Side-chain substitutions in a nanobody against a Nocardia helix-turn-helix protein

The target is a helix-turn-helix protein from Nocardia: MTDDEPTTPATAVHHDQRRDVLTPARLVDKHGEYGQYGFTLGTLAYWRHIGYGPASFTLGRRVFYRRTDVEKWITEQEERTRRGGTAAA

The starting binder is a 117-residue nanobody, numbered sequentially along its chain: EVQLVESGGGLVQPGRSLTLSCAASGFTISSYIMGWYRQAPGKQRELVAAIINDDTYYADSVKGRFTISRDNAKNSIYLQMNSLRPEDTALYYCAAFKEGDDPRLYWGQGTQVTVSS

A model of the two together, with the target as the first chain:
């Protein structure tokens, strides 16, 4: 007796798959998910060159980042540089 | 005007040490990513060492033998090169990278290091 409601596809259902792999352009987009961090293409390129910054990989000459590596690196920087907010001891 | 002046190069025997210096003017080195590069004849210029804040990074070929350091009071960086090998022979360049919206990479003119019997 269950009346199946018509299924309207959710417009945002699969965003997570697109977010697993990021380009440098996605990281530097001022209006994007990481815009608050102020990354720039030149800085990201130099960081990759010296071995600093989020881990990356290449397919041919194109550079990509895994979201988890970007988030890990940001978290590590926050932990390394945190000041104030001393926990009650 | 941004200037980087390297010194301390020379001819040395294998196994010996050298210290390179790079004096910077026209900017404060603590606001830049500083580093050393080298270029042997017929090869591409390659990163040797870099320093960001207190963190240091080294090419695999020099790890354990070379040490980059910084003296903010003298606005200078240094490269201590120990256990030198003939393959370390190259023109060594100081470099400064400006982060941000207008990124730039500045170079010195280089100092020659020659490791030979």
């Amino acid at each position: 007796m269950t009346d199946d409601e018509p299924t309207t596809p959710a417009t945002a259902v699969h965003h997570d798959q697109r977010r697993d792999v990021l380009t440098p352009a996605r990281l530097v987009d001022k209006h994007g998910e990481y815009g608050q961090y102020g990354f720039t293409l030149g800085t990201l390129a130099y960081w990759r060159h010296i071995g600093y910054g989020p881990a990356s990989f290449t397919l041919g000459r194109r550079v990509f980042y895994r979201r988890t590596d970007v988030e890990k690196w940001i978290t590590e920087q926050e932990e390394r540089t945190r000041r104030g907010g001393t926990a009650a001891a | 005007e941004v200037q980087l002046v390297e010194s301390g190069g020379g001819l040395v025997q294998p196994g010996r040490s050298l210290t390179l210096s790079c004096a910077a003017s026209g900017f404060t080195i603590s606001s830049y990513i500083m580093g050393w590069y080298r270029q042997a004849p017929g090869k591409q210029r390659e990163l040797v060492a870099a320093i960001i804040n207190d963190d240091t990074y080294y090419a695999d070929s020099v790890k354990g033998r070379f040490t980059i350091s910084r003296d903010n009071a003298k606005n200078s960086i240094y490269l201590q090169m120990n256990s030198l090998r003939p393959e370390d022979t190259a023109l060594y360049y100081c470099a400064a990278f400006k982060e941000g919206d207008d990124p730039r990479l500045y170079w010195g003119q280089g100092t020659q290091v020659t490791v030979s019997s």

The site centers on a helical stretch of the target bearing T43, Y46, W47, H49 and I50, flanked by the loop residues T40, G51 and Y52. The nanobody's CDR3 loop covers the T40 end, CDR2 covers the Y52 end and reaches R80, and CDR1 meets the middle. The binder's framework takes part too: Y37 hydrogen-bonds to target Y46 and H49, and L47 rests on target I50.

All structures and binding effects here are computed, and would take experiments to confirm. Each round alters the best design so far, called the parent sequence.

Round 1 makes I52->V in CDR2, where the binder's isoleucine lies against target I50 and Y52. Relative to the parent sequence, the substitution gives a better predicted binder. Valine, shorter by one carbon, stays on target Y52 and lets go of I50. A smaller branched side chain may simply fit this spot more comfortably. V52 is carried forward.

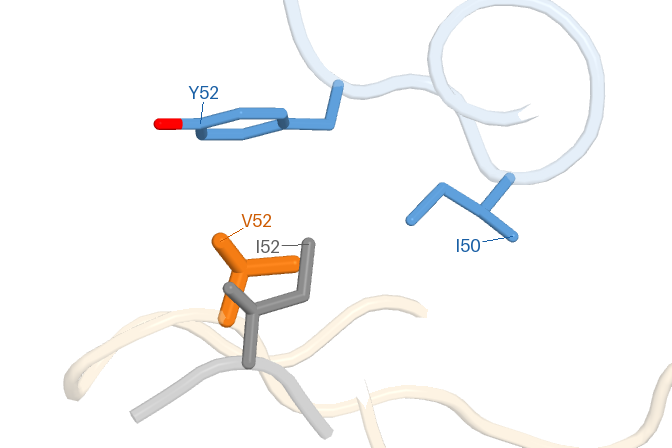
I52->V beside target I50 and Y52, with the old side chain in gray, the new one in orange and target residues in blue. Each close-up shows one of several predicted models, with close polar atoms joined by dashes; the description keeps to bonds found in a majority of the models.

In round 2 the binder is altered by E99->F, replacing a CDR3 glutamate that touches target T43 and W47 and hydrogen-bonds to the latter. Its predicted grip is loosened greatly. The variant cannot be placed reliably on the target, so its contacts are unknown. Phenylalanine cannot replace that hydrogen bond, which may be part of the cost.

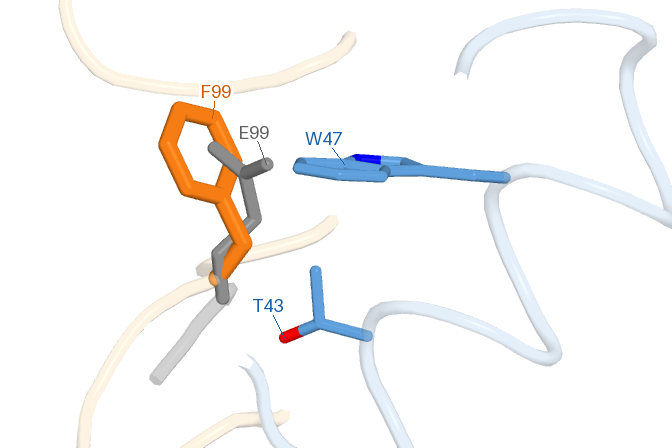
E99->F with target T43 and W47.

Round 3 tries I33->L in CDR1, where the isoleucine nestles against target Y46 and I50. If I had to sum up the prediction briefly, it'd be much worse. No dependable binding mode emerges. The two side chains are equal in size and both hydrophobic, so shape is the likely issue: isoleucine branches next to the backbone, and leucine one carbon farther out.

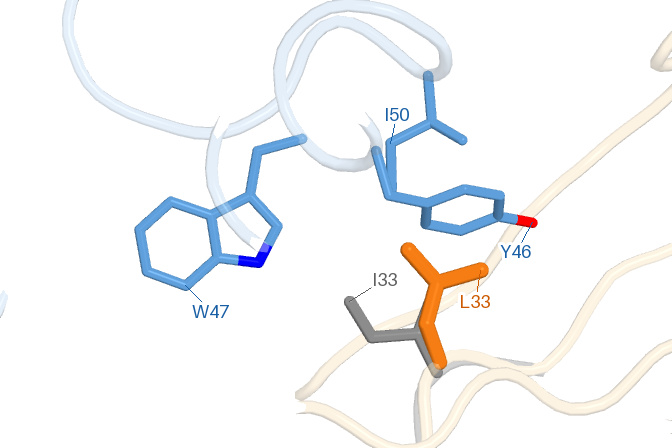
I33->L laid onto the parent's pose, near target Y46, W47 and I50.

Round 4 brings G100->R to CDR3, where the glycine's backbone hydrogen-bonds to target T40 and T43. The computed verdict on this variant: a large loss in affinity. Its position on the target is uncertain. Having no side chain, glycine can bring a backbone very close to a partner and adopt unusual bends, and arginine probably interferes with one or both.

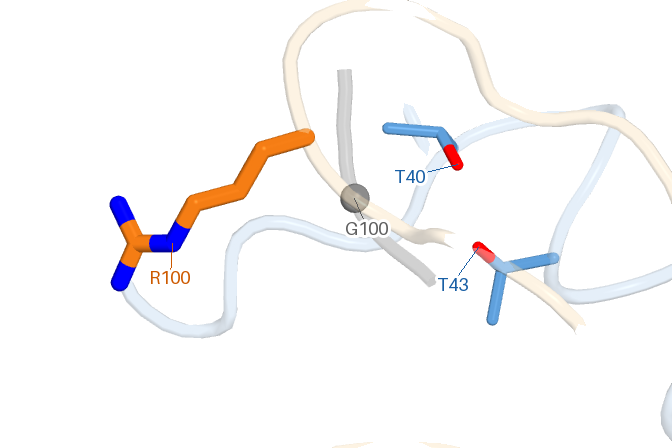
G100->R overlaid on the parent's pose, with target T40 and T43.

Round 5 makes Y57->V in CDR2, where the tyrosine lies over target G51 and Y52. In comparison to the parent sequence, this binder shows a gain in predicted affinity. Valine keeps only the contact with Y52, and the interface shifts around it. Binder D55 now touches and hydrogen-bonds to target Y52, and binder F97 reaches target G42. Meanwhile binder A50 leaves target I50, and the hydrogen bonds from binder E99 to target W47 and from binder G100 to target T40 disappear. Removing the bulky ring may let the nanobody settle more favorably overall. V57 joins V52 in the parent sequence.

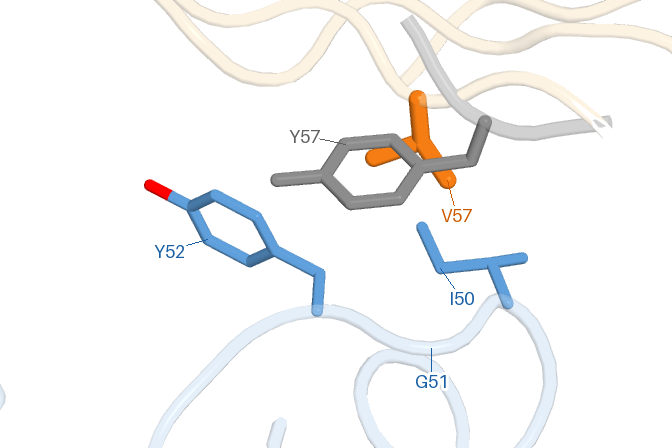
Y57->V beside target I50, G51 and Y52.

Round 6 combines V52->F/F97->Y. The binder's V52 touches target Y52, while F97 in CDR3 sits against target G42, T43 and Y46. Relative to the parent sequence, the pair makes a far poorer predicted binder. There is no trustworthy model of the complex, and since both substitutions add bulk, this round alone cannot assign the blame.

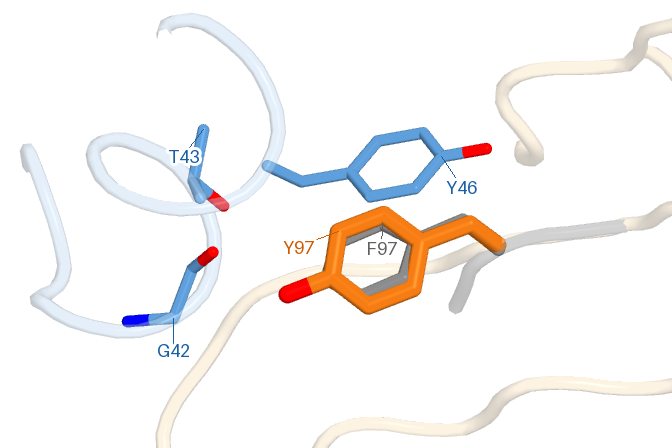
The F97->Y half of the pair, laid onto the parent's pose near target G42, T43 and Y46.

In round 7 the binder is altered by D55->N. This CDR2 aspartate touches and hydrogen-bonds to target Y52 and forms a salt bridge with target R80. The modelled grip stays about as it was. Asparagine preserves the interactions with Y52 and still touches R80, though without the charge pairing, and binder G100 regains its backbone hydrogen bond to target T40. The salt bridge seems to be worth little, or its loss is offset. The parent sequence keeps D55.

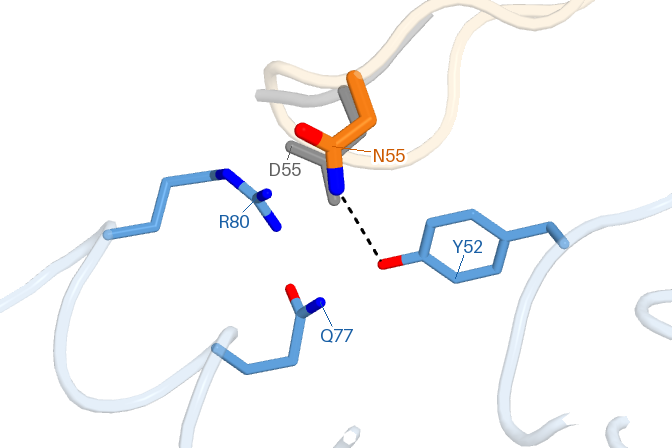
D55->N with target Y52, Q77 and R80.

Round 8 takes F97->Y alone, adding a hydroxyl to the ring that meets target G42, T43 and Y46. In a word, the predicted effect is neutral. Tyrosine stays against Y46 and hydrogen-bonds to the backbone of G42, but its packing on G42 and T43 is gone, as is a contact between binder P103 and target G42. The gain and the losses plausibly cancel, and F97 stays.

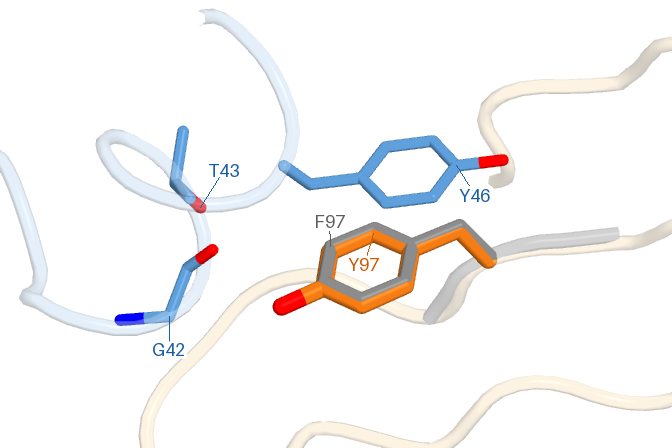
F97->Y beside target G42, T43 and Y46.

Round 9 takes V52->F alone, replacing the binder valine that touches target Y52. The prediction for this variant: a large loss in affinity. Phenylalanine still meets Y52, so the contacts alone don't explain the drop. With valine ahead of isoleucine and well ahead of phenylalanine, though, space here looks limited. This substitution is enough to account for the result of round 6.

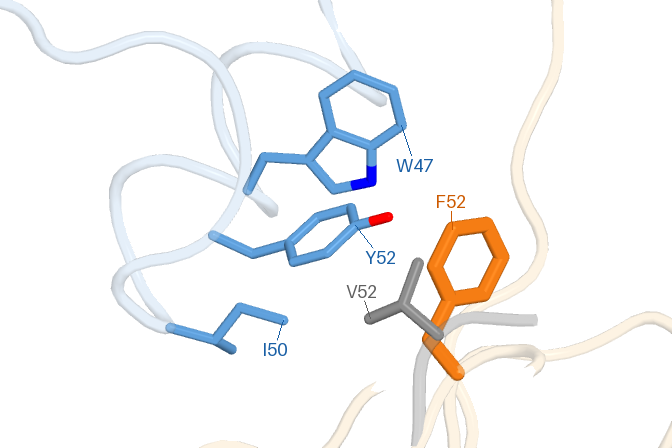
V52->F among target W47, I50 and Y52.

Round 10 tries F97->E, exchanging the ring on target G42, T43 and Y46 for an acid. In comparison to the parent sequence, the binder shows a steep loss of computed affinity. It has no well-defined placement on the target. Glutamate gives up the aromatic surface and would probably have to shed water without a positive partner to compensate.

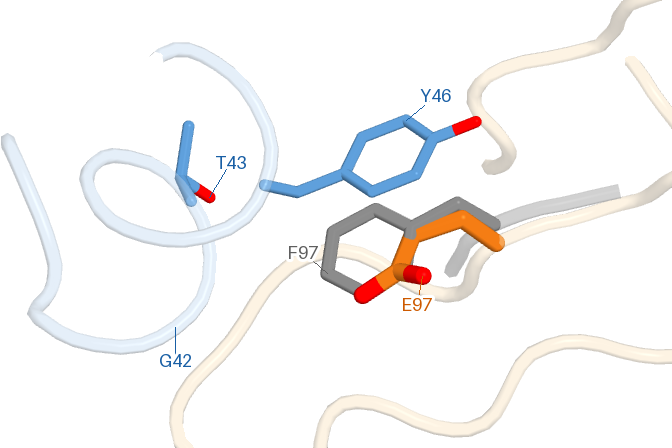
F97->E with target G42, T43 and Y46.

Round 11 pairs I29->V/D55->A. The binder's I29, in CDR1, has no consistent contact with the target, while D55 has its hydrogen bond and packing with target Y52 and its salt bridge to R80. Relative to the parent sequence, the pair makes a better predicted binder. V29 also lacks steady contact, A55 only grazes Y52 and R80, and binder V57 gains a contact with target I50. Trading polar interactions for closer hydrophobic packing may help, or V29 may adjust CDR1 from within, but neither substitution is tested alone. Both are carried forward.

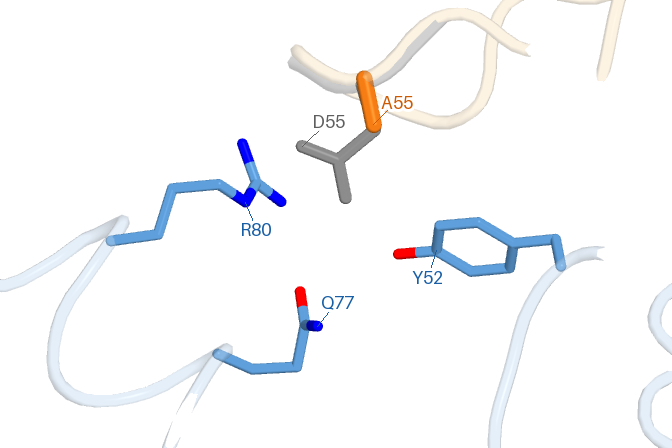
The D55->A half of the pair, near target Y52, Q77 and R80.

In round 12 the binder is altered by V57->D, at a valine that now rests on target I50 and Y52. Its expected grip is loosened severely. The modelling settles on no clear complex. Aspartate is close to valine in size, so the likely trouble is a charge pressed against a largely hydrophobic patch.

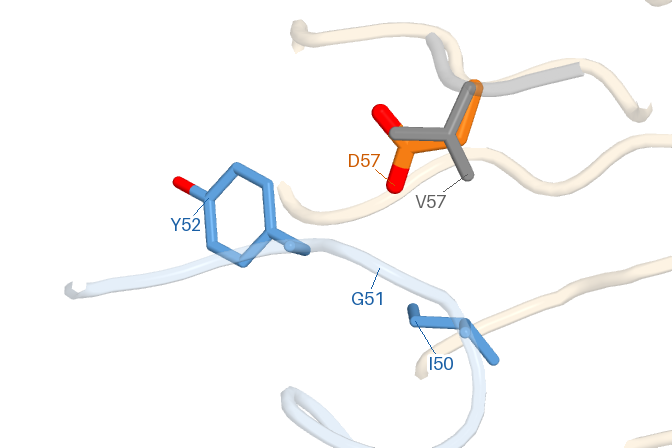
V57->D laid onto the parent's pose, beside target I50, G51 and Y52.

Round 13 makes F97->W, enlarging the ring that contacts target G42, T43 and Y46. If I had to sum up the computed effect, it'd be far worse. Tryptophan still reaches G42 and Y46 but loses T43. Being aromatic is apparently not enough, and the double ring may be too broad to lie where phenylalanine does.

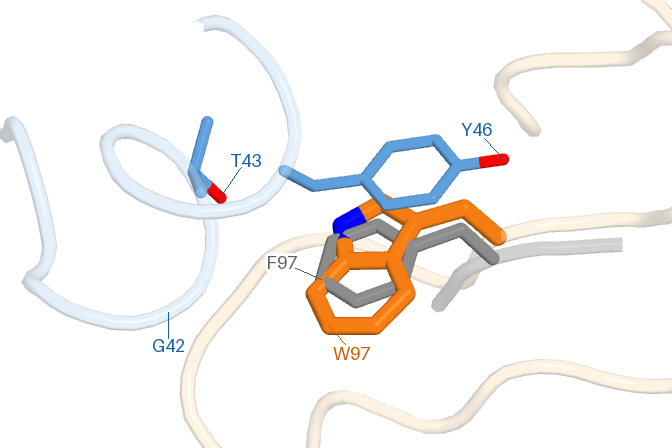
F97->W against target G42, T43 and Y46.

Round 14 reverses a CDR3 charge with D101->K, at an aspartate that only brushes target K30 and T40. This variant, modelled against the target: a loss in affinity. The new lysine makes no lasting contact. Charges act at a distance, so a mild attraction to target K30 may have turned into repulsion.

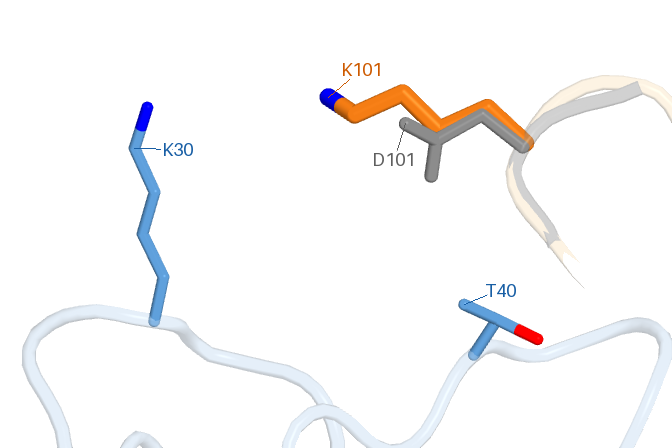
D101->K near target K30 and T40.

Round 15 applies E99->F to the current parent sequence, in which the glutamate touches and hydrogen-bonds to target T43. In comparison to that parent, the binder shows a large loss of predicted affinity. Phenylalanine rests on T43 without the hydrogen bond. Binder G100 gains a backbone hydrogen bond to T43, while binder V57 loses target I50. Together with round 2, this suggests that the position needs a polar group.

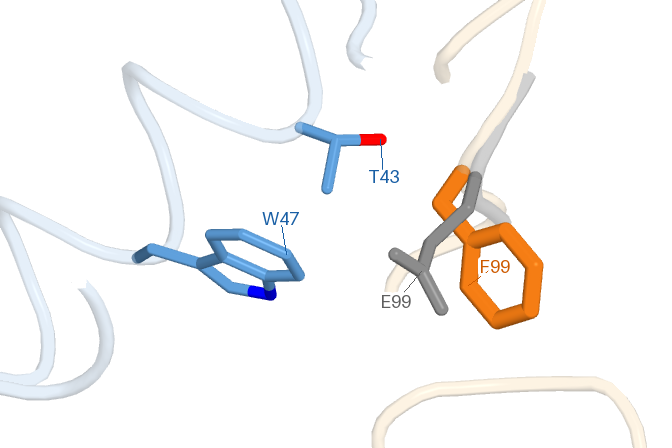
E99->F beside target T43 and W47.

In round 16 the binder is altered by E99->Y, at the same glutamate bonded to target T43. Its predicted grip is loosened, though less than with phenylalanine. Tyrosine lies against target T43 and W47 but hydrogen-bonds to neither. Binder V57 slips off target I50, and binder F97 off target G42. The hydroxyl's polarity may soften the penalty, but either ring seems to disturb packing elsewhere.

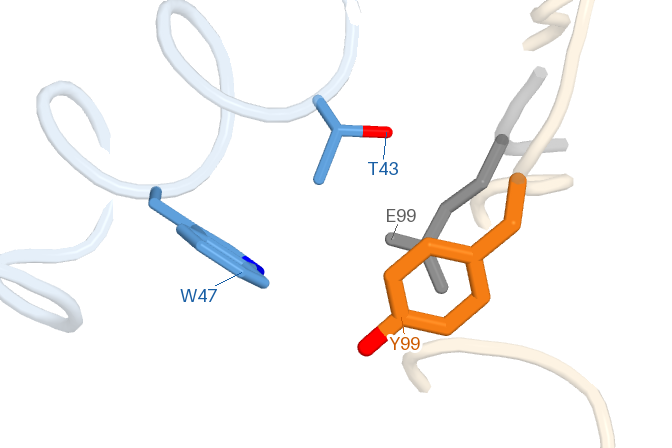
E99->Y with target T43 and W47.

Round 17 tries F97->N, putting a small amide in place of the ring that spans target G42, T43 and Y46. Summed up briefly, the prediction is much worse. Asparagine reaches only Y46, and a new backbone hydrogen bond from binder G100 to target T43 does not make up the difference. Because asparagine is uncharged, losing the ring's packing looks costly in itself.

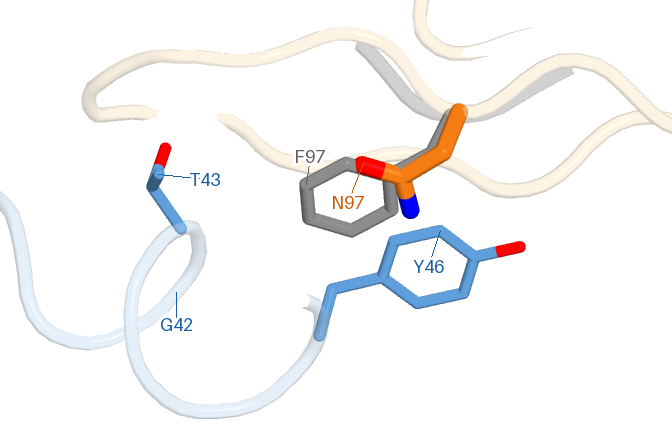
F97->N beside target G42, T43 and Y46.

Round 18 makes F97->D, again at the ring on target G42, T43 and Y46. The computed result for this variant: a large loss in affinity. No reliable bound arrangement is found. Aspartate probably combines the short reach of asparagine with the cost of burying a charge.

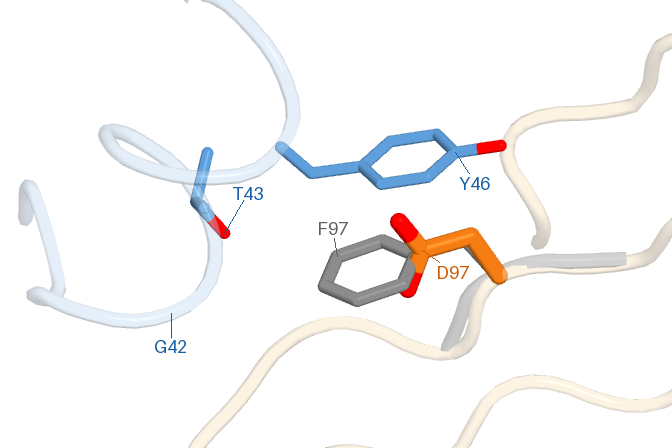
F97->D overlaid on the parent's pose, with target G42, T43 and Y46.

Round 19 combines V52->Y/F97->A, changing the binder valine on target Y52 and the phenylalanine on target G42, T43 and Y46. In comparison to the parent sequence, the binder shows a severe loss of expected affinity. How it would sit is unresolved. Earlier rounds make both crowding at binder position 52 and lost packing at 97 plausible, but their shares cannot be separated.

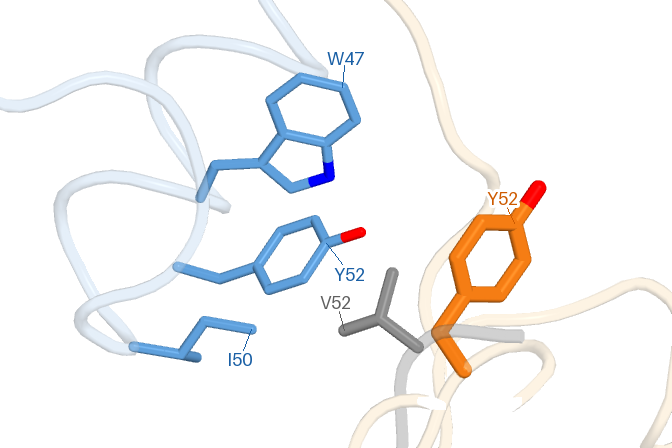
The V52->Y half of the pair, laid onto the parent's pose near target W47, I50 and Y52.

The best design is the one from round 11, which carries I29->V/I52->V/D55->A/Y57->V. It is predicted to bind far better than the start, and its interface is modelled with confidence.

Its sequence is: EVQLVESGGGLVQPGRSLTLSCAASGFTVSSYIMGWYRQAPGKQRELVAAIVNDATVYADSVKGRFTISRDNAKNSIYLQMNSLRPEDTALYYCAAFKEGDDPRLYWGQGTQVTVSS

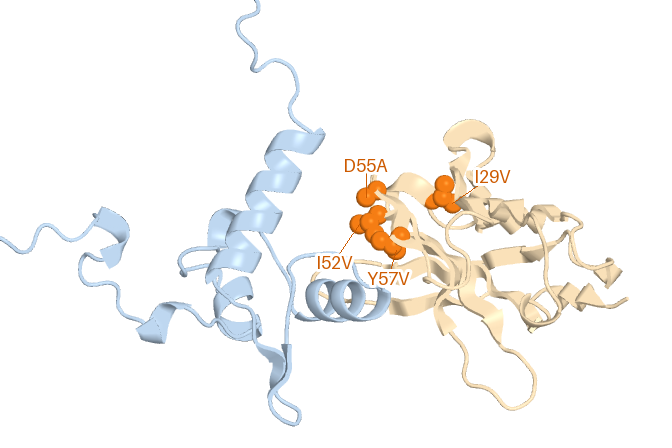
The whole final complex, with the target in pale blue, the binder in pale orange and the side chains that differ from the start as orange spheres.

The predictions favor a binder that surrounds target Y46 with closely fitted hydrophobic side chains, here I33, F97 and L105. Binder position 97 does best with a single six-membered ring, phenylalanine or tyrosine, and poorly with tryptophan, asparagine or an acid. Position 33 prefers isoleucine even to leucine. Binder Y37, L47, P103 and L105 also contact the target, but are never varied.

Against target I50 and Y52, the predictions favor compact valines at binder positions 52 and 57. Aromatic rings are best avoided at both, as is aspartate at 57, and the salt bridge from position 55 to target R80 appears dispensable. Toward target T40 and T43 the preference turns polar: a hydrogen-bonding glutamate over a ring at binder position 99, glycine over arginine at 100 so the backbone can come close, and aspartate over lysine at 101, near target K30.